User: The target is a BrnT family toxin: MPKIDYGHTTFEWDDAKNASNKLKHKVSFEAALTVFFDQNHLTQTDFVKDAEQRWRTIGMAENTLILFIGHLVYDDDGTEVIRIITARKATAHERKEYYGNH
The starting nanobody, numbered sequentially along its chain, is: QVQLVETGGGLVQAGGSLRLSCVASGGTSSILVVGWFRQAPGKERDFVAGILWGIPVTYYQDSVKGRFTISRDNAKNTVYLQMNSLKPEDTAVYYCKATVGRYILSGDWEDVWGRGTLVTVSS

Predicted structure:
Amino acid sequence: MPKIDYGHTTFEWDDAKNASNKLKHKVSFEAALTVFFDQNHLTQTDFVKDAEQRWRTIGMAENTLILFIGHLVYDDDGTEVIRIITARKATAHERKEYYGNH
Amino acid sequence: QVQLVETGGGLVQAGGSLRLSCVASGGTSSILVVGWFRQAPGKERDFVAGILWGIPVTYYQDSVKGRFTISRDNAKNTVYLQMNSLKPEDTAVYYCKATVGRYILSGDWEDVWGRGTLVTVSS
């Protein structure tokens, strides 16, 4: 179920996953999605689980923290769907990855 | 293609206020982010404030937080920069920028700039 429509893209997530992510990582998916508007975000394939390609995106959120986001991306009849699965602060290595590409 | 026109610049005394407007036209459904940038004489163009086109998320350079407010009126395809408590250091040409793209993860983003509007803050 889409949570946010944004032009030709929708963002979605499981509410229970968002709640557990807030408890574990102190990051809400609402805040994390702002990473996708960082013009310098680094987005790459991560791994395959249950026949689905998982992606990783590293970028700067609204609050200036560098975050790691694990997500899916797929096309639904011309609409880009980004499904957020996990979000957390980037590790030191991941921050170096982000700045080394920018 | 998206086109941007800035208005609202002028001469104002320190401590005063101005409101800048950026009117977008053309393929505005492709707009992802709109921002204000400024360029003082002899300086590089610096970020001032930004707003996401589709959700109410705003960004500010630290030096303008609490003094400047960015907002939008999507019915008018217009983004505003309300500038309060102006300082001589705010003197610059202010530019509106729209980042456009059909998809967020496609990597096909491009920037469109307005022609700028001059703001002069006298002491």

Reply: All structures and outcomes here are computed predictions, not measurements.

User: Would you expect the binder substitution Arg102Glu to destabilise the complex?

Reply: No, predicted stability stays about the same, so the starting design remains the incumbent. Either side chain at this CDR3 position packs against target His8 and hydrogen-bonds to it, suggesting that charge matters little here.

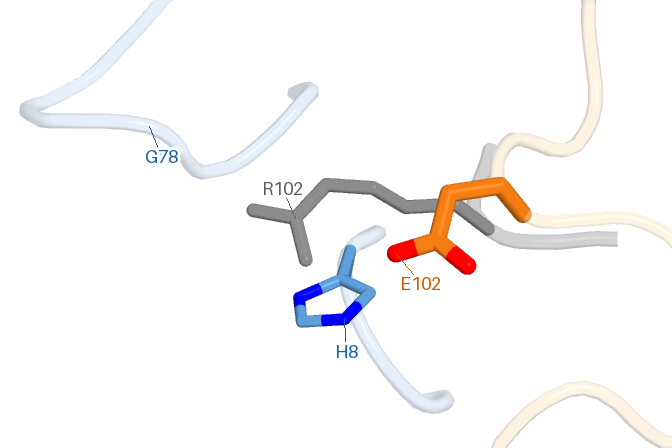
Arg102Glu beside target His8 and Gly78, with the old side chain gray, the new one orange and target residues blue. Throughout, dashed lines are the polar contacts of just the one model drawn; some don't hold up in repeat predictions, and the text doesn't count them.

User: Will Leu105Gln let the binder engage the target more strongly?

Reply: No, it is predicted to engage less strongly, and leucine stays. Glutamine keeps this CDR3 position's contacts with target Phe36, Thr43, Val73 and Ile82, and adds hydrogen bonds to His41 and Thr43. These probably fail to repay the cost of burying a polar amide among largely hydrophobic neighbours.

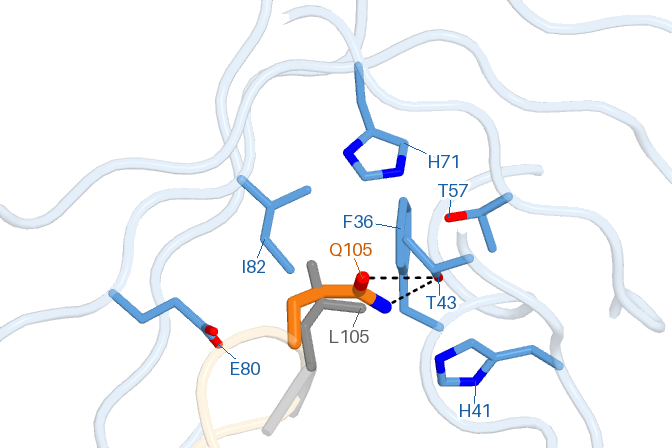
Leu105Gln among target Phe36, His41, Thr43 and Ile82.

User: Do Tyr59Lys, Tyr103Phe and Leu105Phe together leave binding intact?

Reply: Yes, and they improve predicted binding, giving a new incumbent. Phe105 keeps leucine's contacts and also reaches target Trp55 and His71. Phe103 still lies against target His8 and Glu80 but loses the hydrogen bond to Gly78's backbone, while Lys59 in CDR2 gives up target Glu62. Fuller packing at 105 is a plausible cause, though this trial isolates no single substitution.

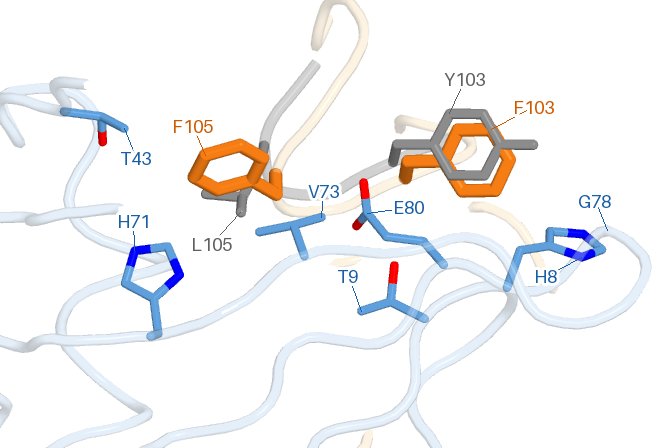
Leu105Phe and Tyr103Phe with target His8, Thr43, His71, Val73 and Glu80.

User: Indicate whether Ile104Trp raises, lowers or preserves binding.

Reply: It lowers predicted binding sharply and is discarded. Ile104 in CDR3 nestles among target Tyr6, Thr9, Phe11, Phe36 and Phe37, with backbone hydrogen bonds to Thr9 and Glu80. With tryptophan the binder cannot be placed reliably, perhaps because the indole is too large for this site.

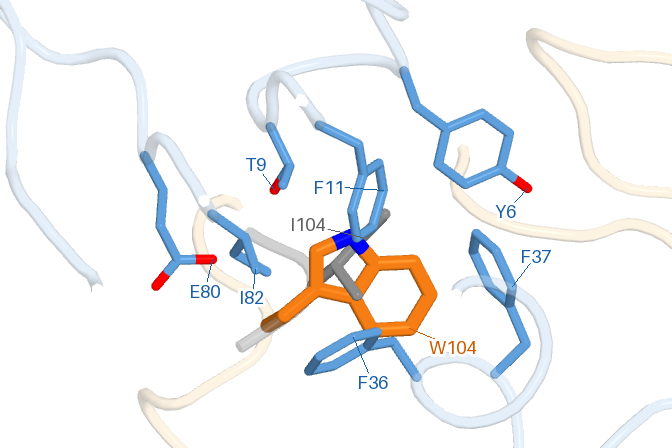
Ile104Trp among target Tyr6, Thr9, Phe11, Phe36 and Phe37.

User: Is binding lost with Leu52Tyr, Phe105Leu and Ser106Gly?

Reply: Yes, predicted binding declines steeply, and the incumbent stands. Beforehand, Leu52 in CDR2 touches target Tyr6 and Phe37, Phe105 fills the pocket around target Val73, and Ser106 hydrogen-bonds to target Glu80. The variant has no dependable bound arrangement, and this trial cannot apportion the blame.

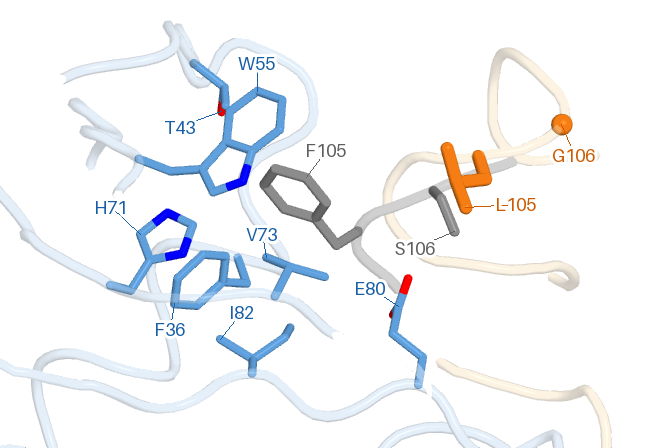
Phe105Leu and Ser106Gly, laid onto the earlier design's pose, near target Trp55, Val73 and Glu80.

User: Would you expect Leu52Tyr alone to destabilise the complex?

Reply: Yes, the complex is likely much less stable, so leucine stays. Tyrosine keeps the contact with target Phe37 but loses Tyr6. A compact aliphatic side chain may fit against both rings better than a long, rigid phenol does.

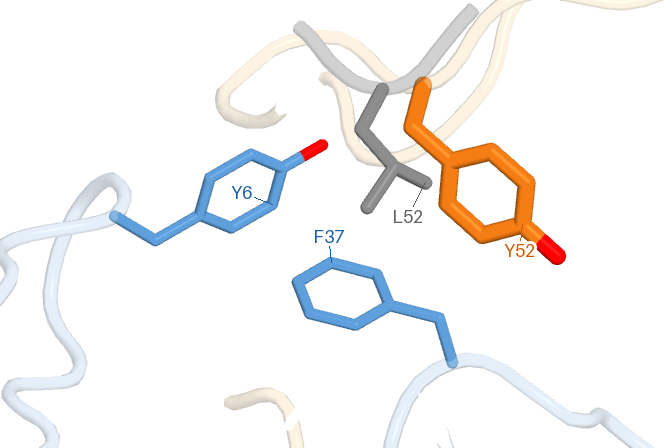
Leu52Tyr beside target Tyr6 and Phe37.

User: Will Ile104Thr let the binder engage more strongly?

Reply: No, far less strongly according to the prediction, and isoleucine is kept. Its contacts with the target's aromatic cluster give way to an uncertain placement. Threonine is similarly branched but smaller and polar, so it probably fills this hydrophobic site poorly.

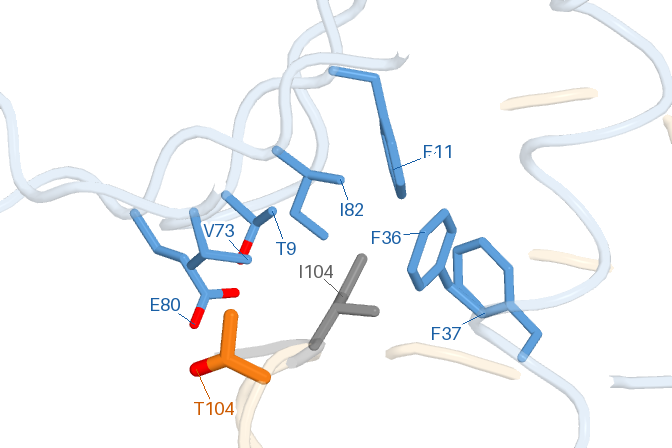
Ile104Thr, laid onto the earlier design's pose, near target Phe11, Phe36, Phe37 and Ile82.

User: Do Ile55Lys, Phe105Leu and Ser106Phe leave binding intact?

Reply: No, they severely impair predicted binding, and none is kept. They put a charge where CDR2's Ile55 meets target Tyr6, remove the ring reaching target Trp55 and His71, and remove the hydroxyl bonded to target Glu80. No trustworthy pose emerges, and their separate effects are unresolved.

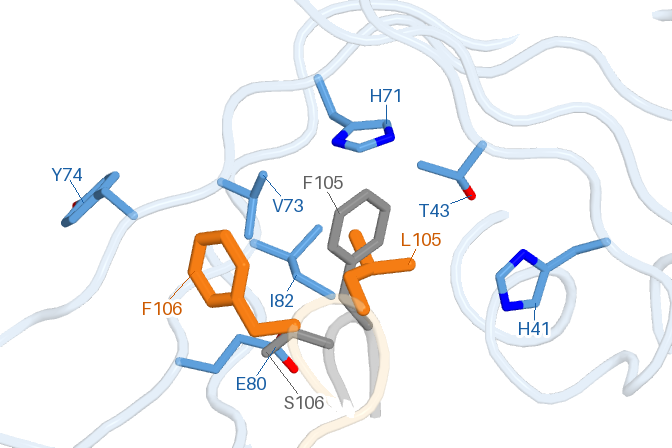
Phe105Leu and Ser106Phe with target Thr43, His71, Val73 and Glu80.

User: Indicate whether combining Gly54Val, Phe105Tyr and Ser106Asn raises, lowers or preserves binding.

Reply: It greatly lowers predicted binding, leaving the incumbent in place. The binder shifts, and Tyr105 loses the pocket, only grazing target Glu80. Asn106 bonds to the backbone of target Gln39 and His41 instead of to Glu80, while Val54 in CDR2 trades a backbone hydrogen bond with target Tyr6 for packing. Losing the pocket probably hurts, but any of the three could drive the shift.

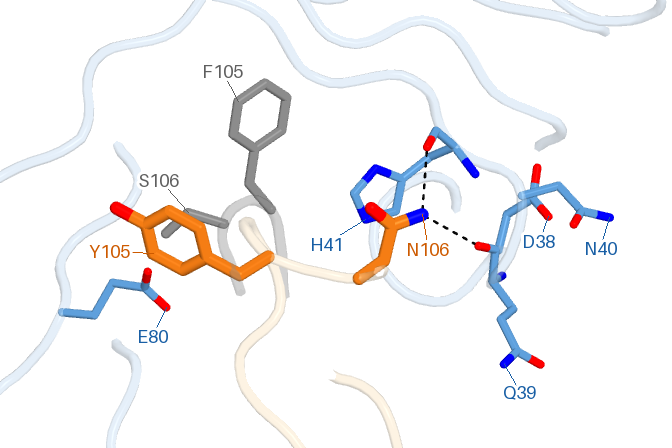
Phe105Tyr and Ser106Asn, with the old binder laid onto the new pose, near target Gln39, His41 and Glu80.

User: Is binding lost with Phe105Gly?

Reply: Yes, predicted binding falls drastically, so phenylalanine stays. Glycine removes the ring contacting target Phe36, Thr43, Trp55, His71, Val73 and Ile82, and the pose becomes unreliable. An empty pocket and a more flexible loop could both contribute.

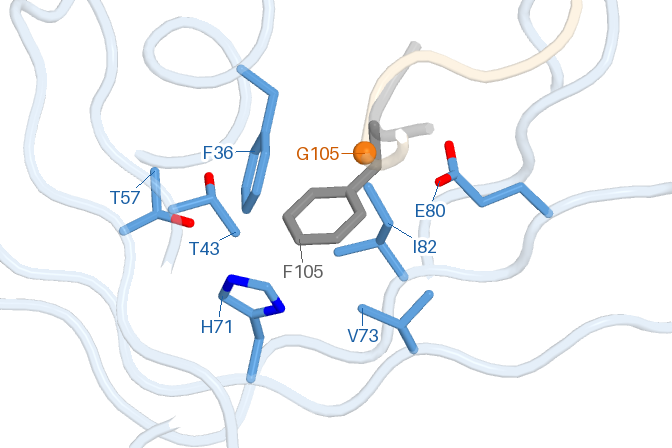
Phe105Gly among target Phe36, Thr43, His71, Val73 and Ile82.

User: Would you expect Leu32Trp to destabilise the complex?

Reply: Yes, it is predicted to be strongly destabilising and is dropped. Leu32 in CDR1 holds target Tyr6 through both packing and a backbone hydrogen bond. Tryptophan yields no convincing pose, possibly because its bulk disrupts that close approach.

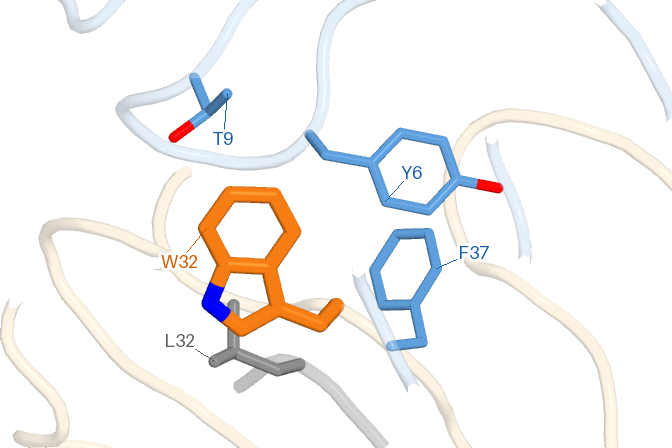
Leu32Trp near target Tyr6, Thr9 and Phe37.

User: Will Ser106Tyr let the binder engage more strongly?

Reply: Yes, stronger engagement is predicted, and this becomes the incumbent. This CDR3 position loses its side-chain hydrogen bond to target Glu80, keeps the backbone one, and now rests against target Val73. The added hydrophobic contact appears to outweigh the lost polar one.

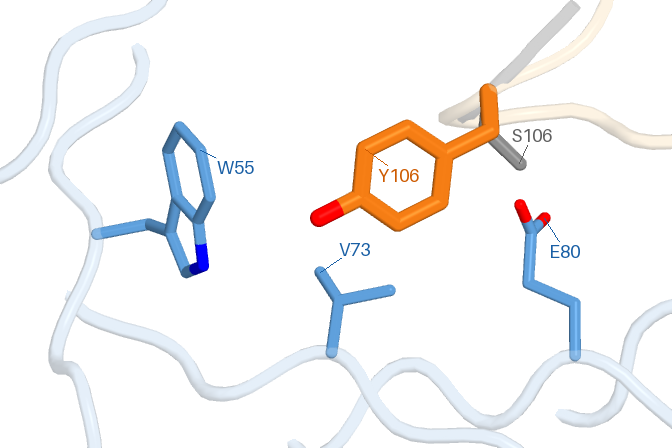
Ser106Tyr beside target Trp55, Val73 and Glu80.

User: Does Tyr106Arg leave binding intact?

Reply: No, it badly impairs predicted binding, so tyrosine stays. Arginine forms salt bridges with target Asp75 and Glu80 but gives up Val73. Charged groups must shed water to pair, so the bridges may be worth less than the ring's packing.

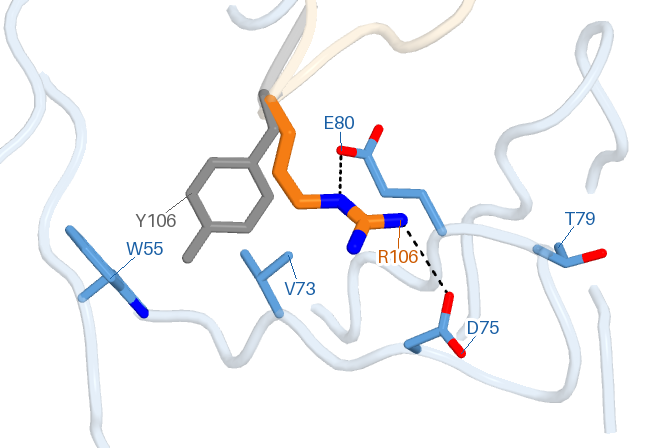
Tyr106Arg with target Val73, Asp75 and Glu80.

User: Indicate whether Gly54Arg raises, lowers or preserves binding.

Reply: It raises predicted binding and joins the incumbent. Arginine retains the backbone hydrogen bond to target Tyr6 and adds packing against Tyr6 and Gly7. No salt bridge appears, so the gain plausibly comes from extra contact surface.

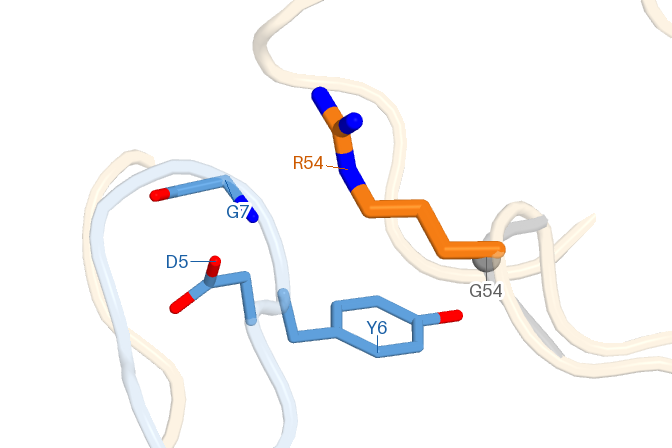
Gly54Arg beside target Asp5, Tyr6 and Gly7.

User: Is binding lost with Thr58Asn?

Reply: No, it is predicted to be preserved, and the incumbent is unchanged. Both residues merely brush target Glu62, so this CDR2 position seems peripheral.

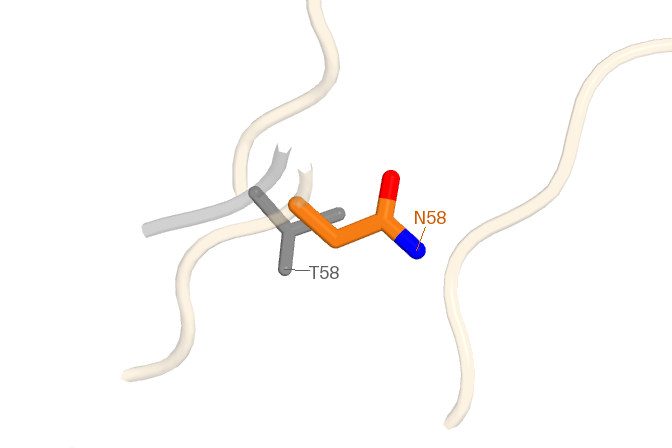
Thr58Asn, with no target residue close enough to be drawn.

User: Would you expect Arg102His to destabilise the complex?

Reply: No, stability likely stays about the same, and arginine remains. Histidine lies against target His8 just as arginine does. Together with the glutamate trial, this suggests a tolerant position.

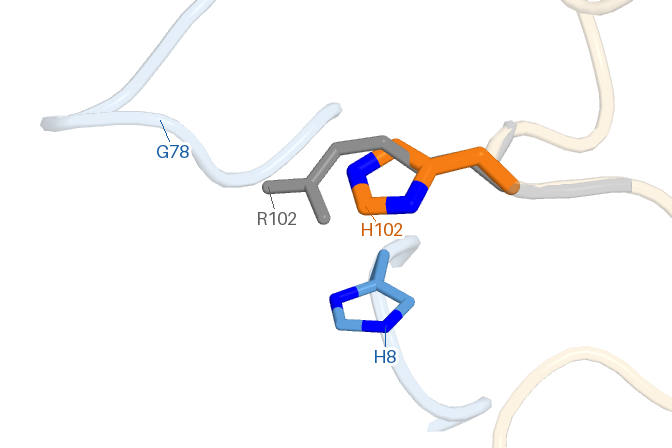
Arg102His near target His8 and Gly78.

User: Will Trp109Thr let the binder engage more strongly?

Reply: No, weaker engagement is predicted, so tryptophan stays. Trp109 in CDR3 covers target Phe37 and Gln39, whereas threonine makes no lasting contact, probably because it is too short. Binder Ile55 also loses target Tyr6, and binder Ile104 loses target Ile82.

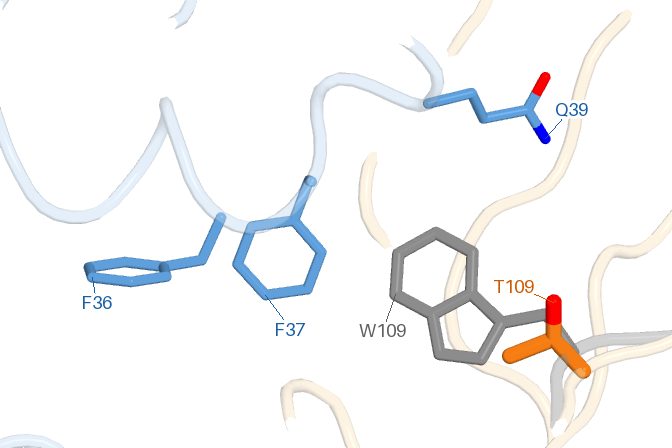
Trp109Thr near target Phe36, Phe37 and Gln39.

User: Does Ile104Met leave binding intact?

Reply: No, it greatly impairs predicted binding and is not kept. Methionine leaves target Tyr6, Thr9, Phe11, Phe36 and Phe37 for Thr43, His71 and Val73, the pocket that binder Phe105 occupies in the incumbent. The backbone bond to target Thr9 also disappears. Hydrophobicity alone seems insufficient here without isoleucine's shape.

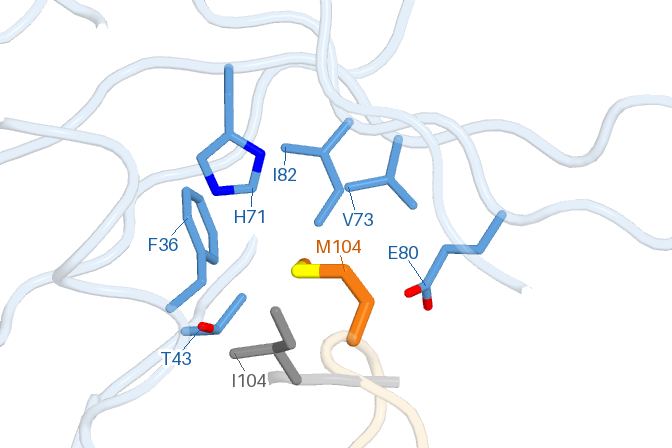
Ile104Met, with the old binder laid onto the new pose, near target Thr43, His71, Val73 and Ile82.

User: Which design is best overall?

Reply: The incumbent carrying Gly54Arg, Tyr59Lys, Tyr103Phe, Leu105Phe and Ser106Tyr has a confidently modelled interface and is predicted to bind far better than the start. Its sequence is: QVQLVETGGGLVQAGGSLRLSCVASGGTSSILVVGWFRQAPGKERDFVAGILWRIPVTKYQDSVKGRFTISRDNAKNTVYLQMNSLKPEDTAVYYCKATVGRFIFYGDWEDVWGRGTLVTVSS

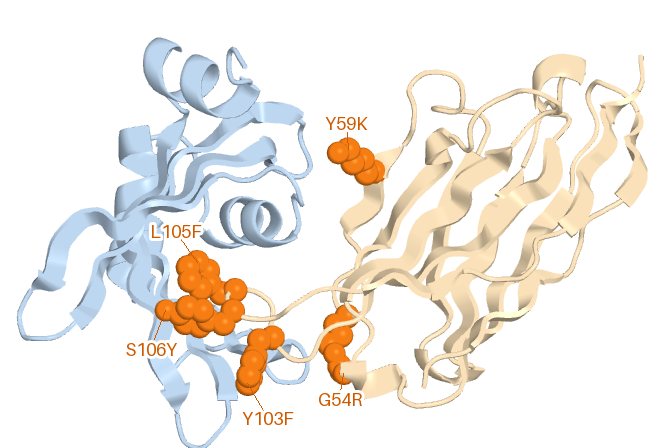
The whole final complex, with the target pale blue, the binder pale orange and side chains that differ from the start as orange spheres.

User: What does this target want from a binder?

Reply: The predictions favor a hydrophobic CDR3 whose backbone at 104 to 106 hydrogen-bonds to target Glu80. They favor isoleucine at 104 against the target's aromatic cluster, phenylalanine at 105 in the neighbouring pocket, tyrosine at 106 on target Val73, and tryptophan at 109 over target Phe37. Around target Tyr6, they favor leucines at binder positions 32 and 52 and arginine at 54.

Binder positions 58 and 102 tolerate the substitutions tried. The predictions disfavor bulky aromatics at 32, 52 and 104, threonine or methionine at 104, glutamine or glycine at 105, a short side chain at 109, and trading the packing at 106 for salt bridges.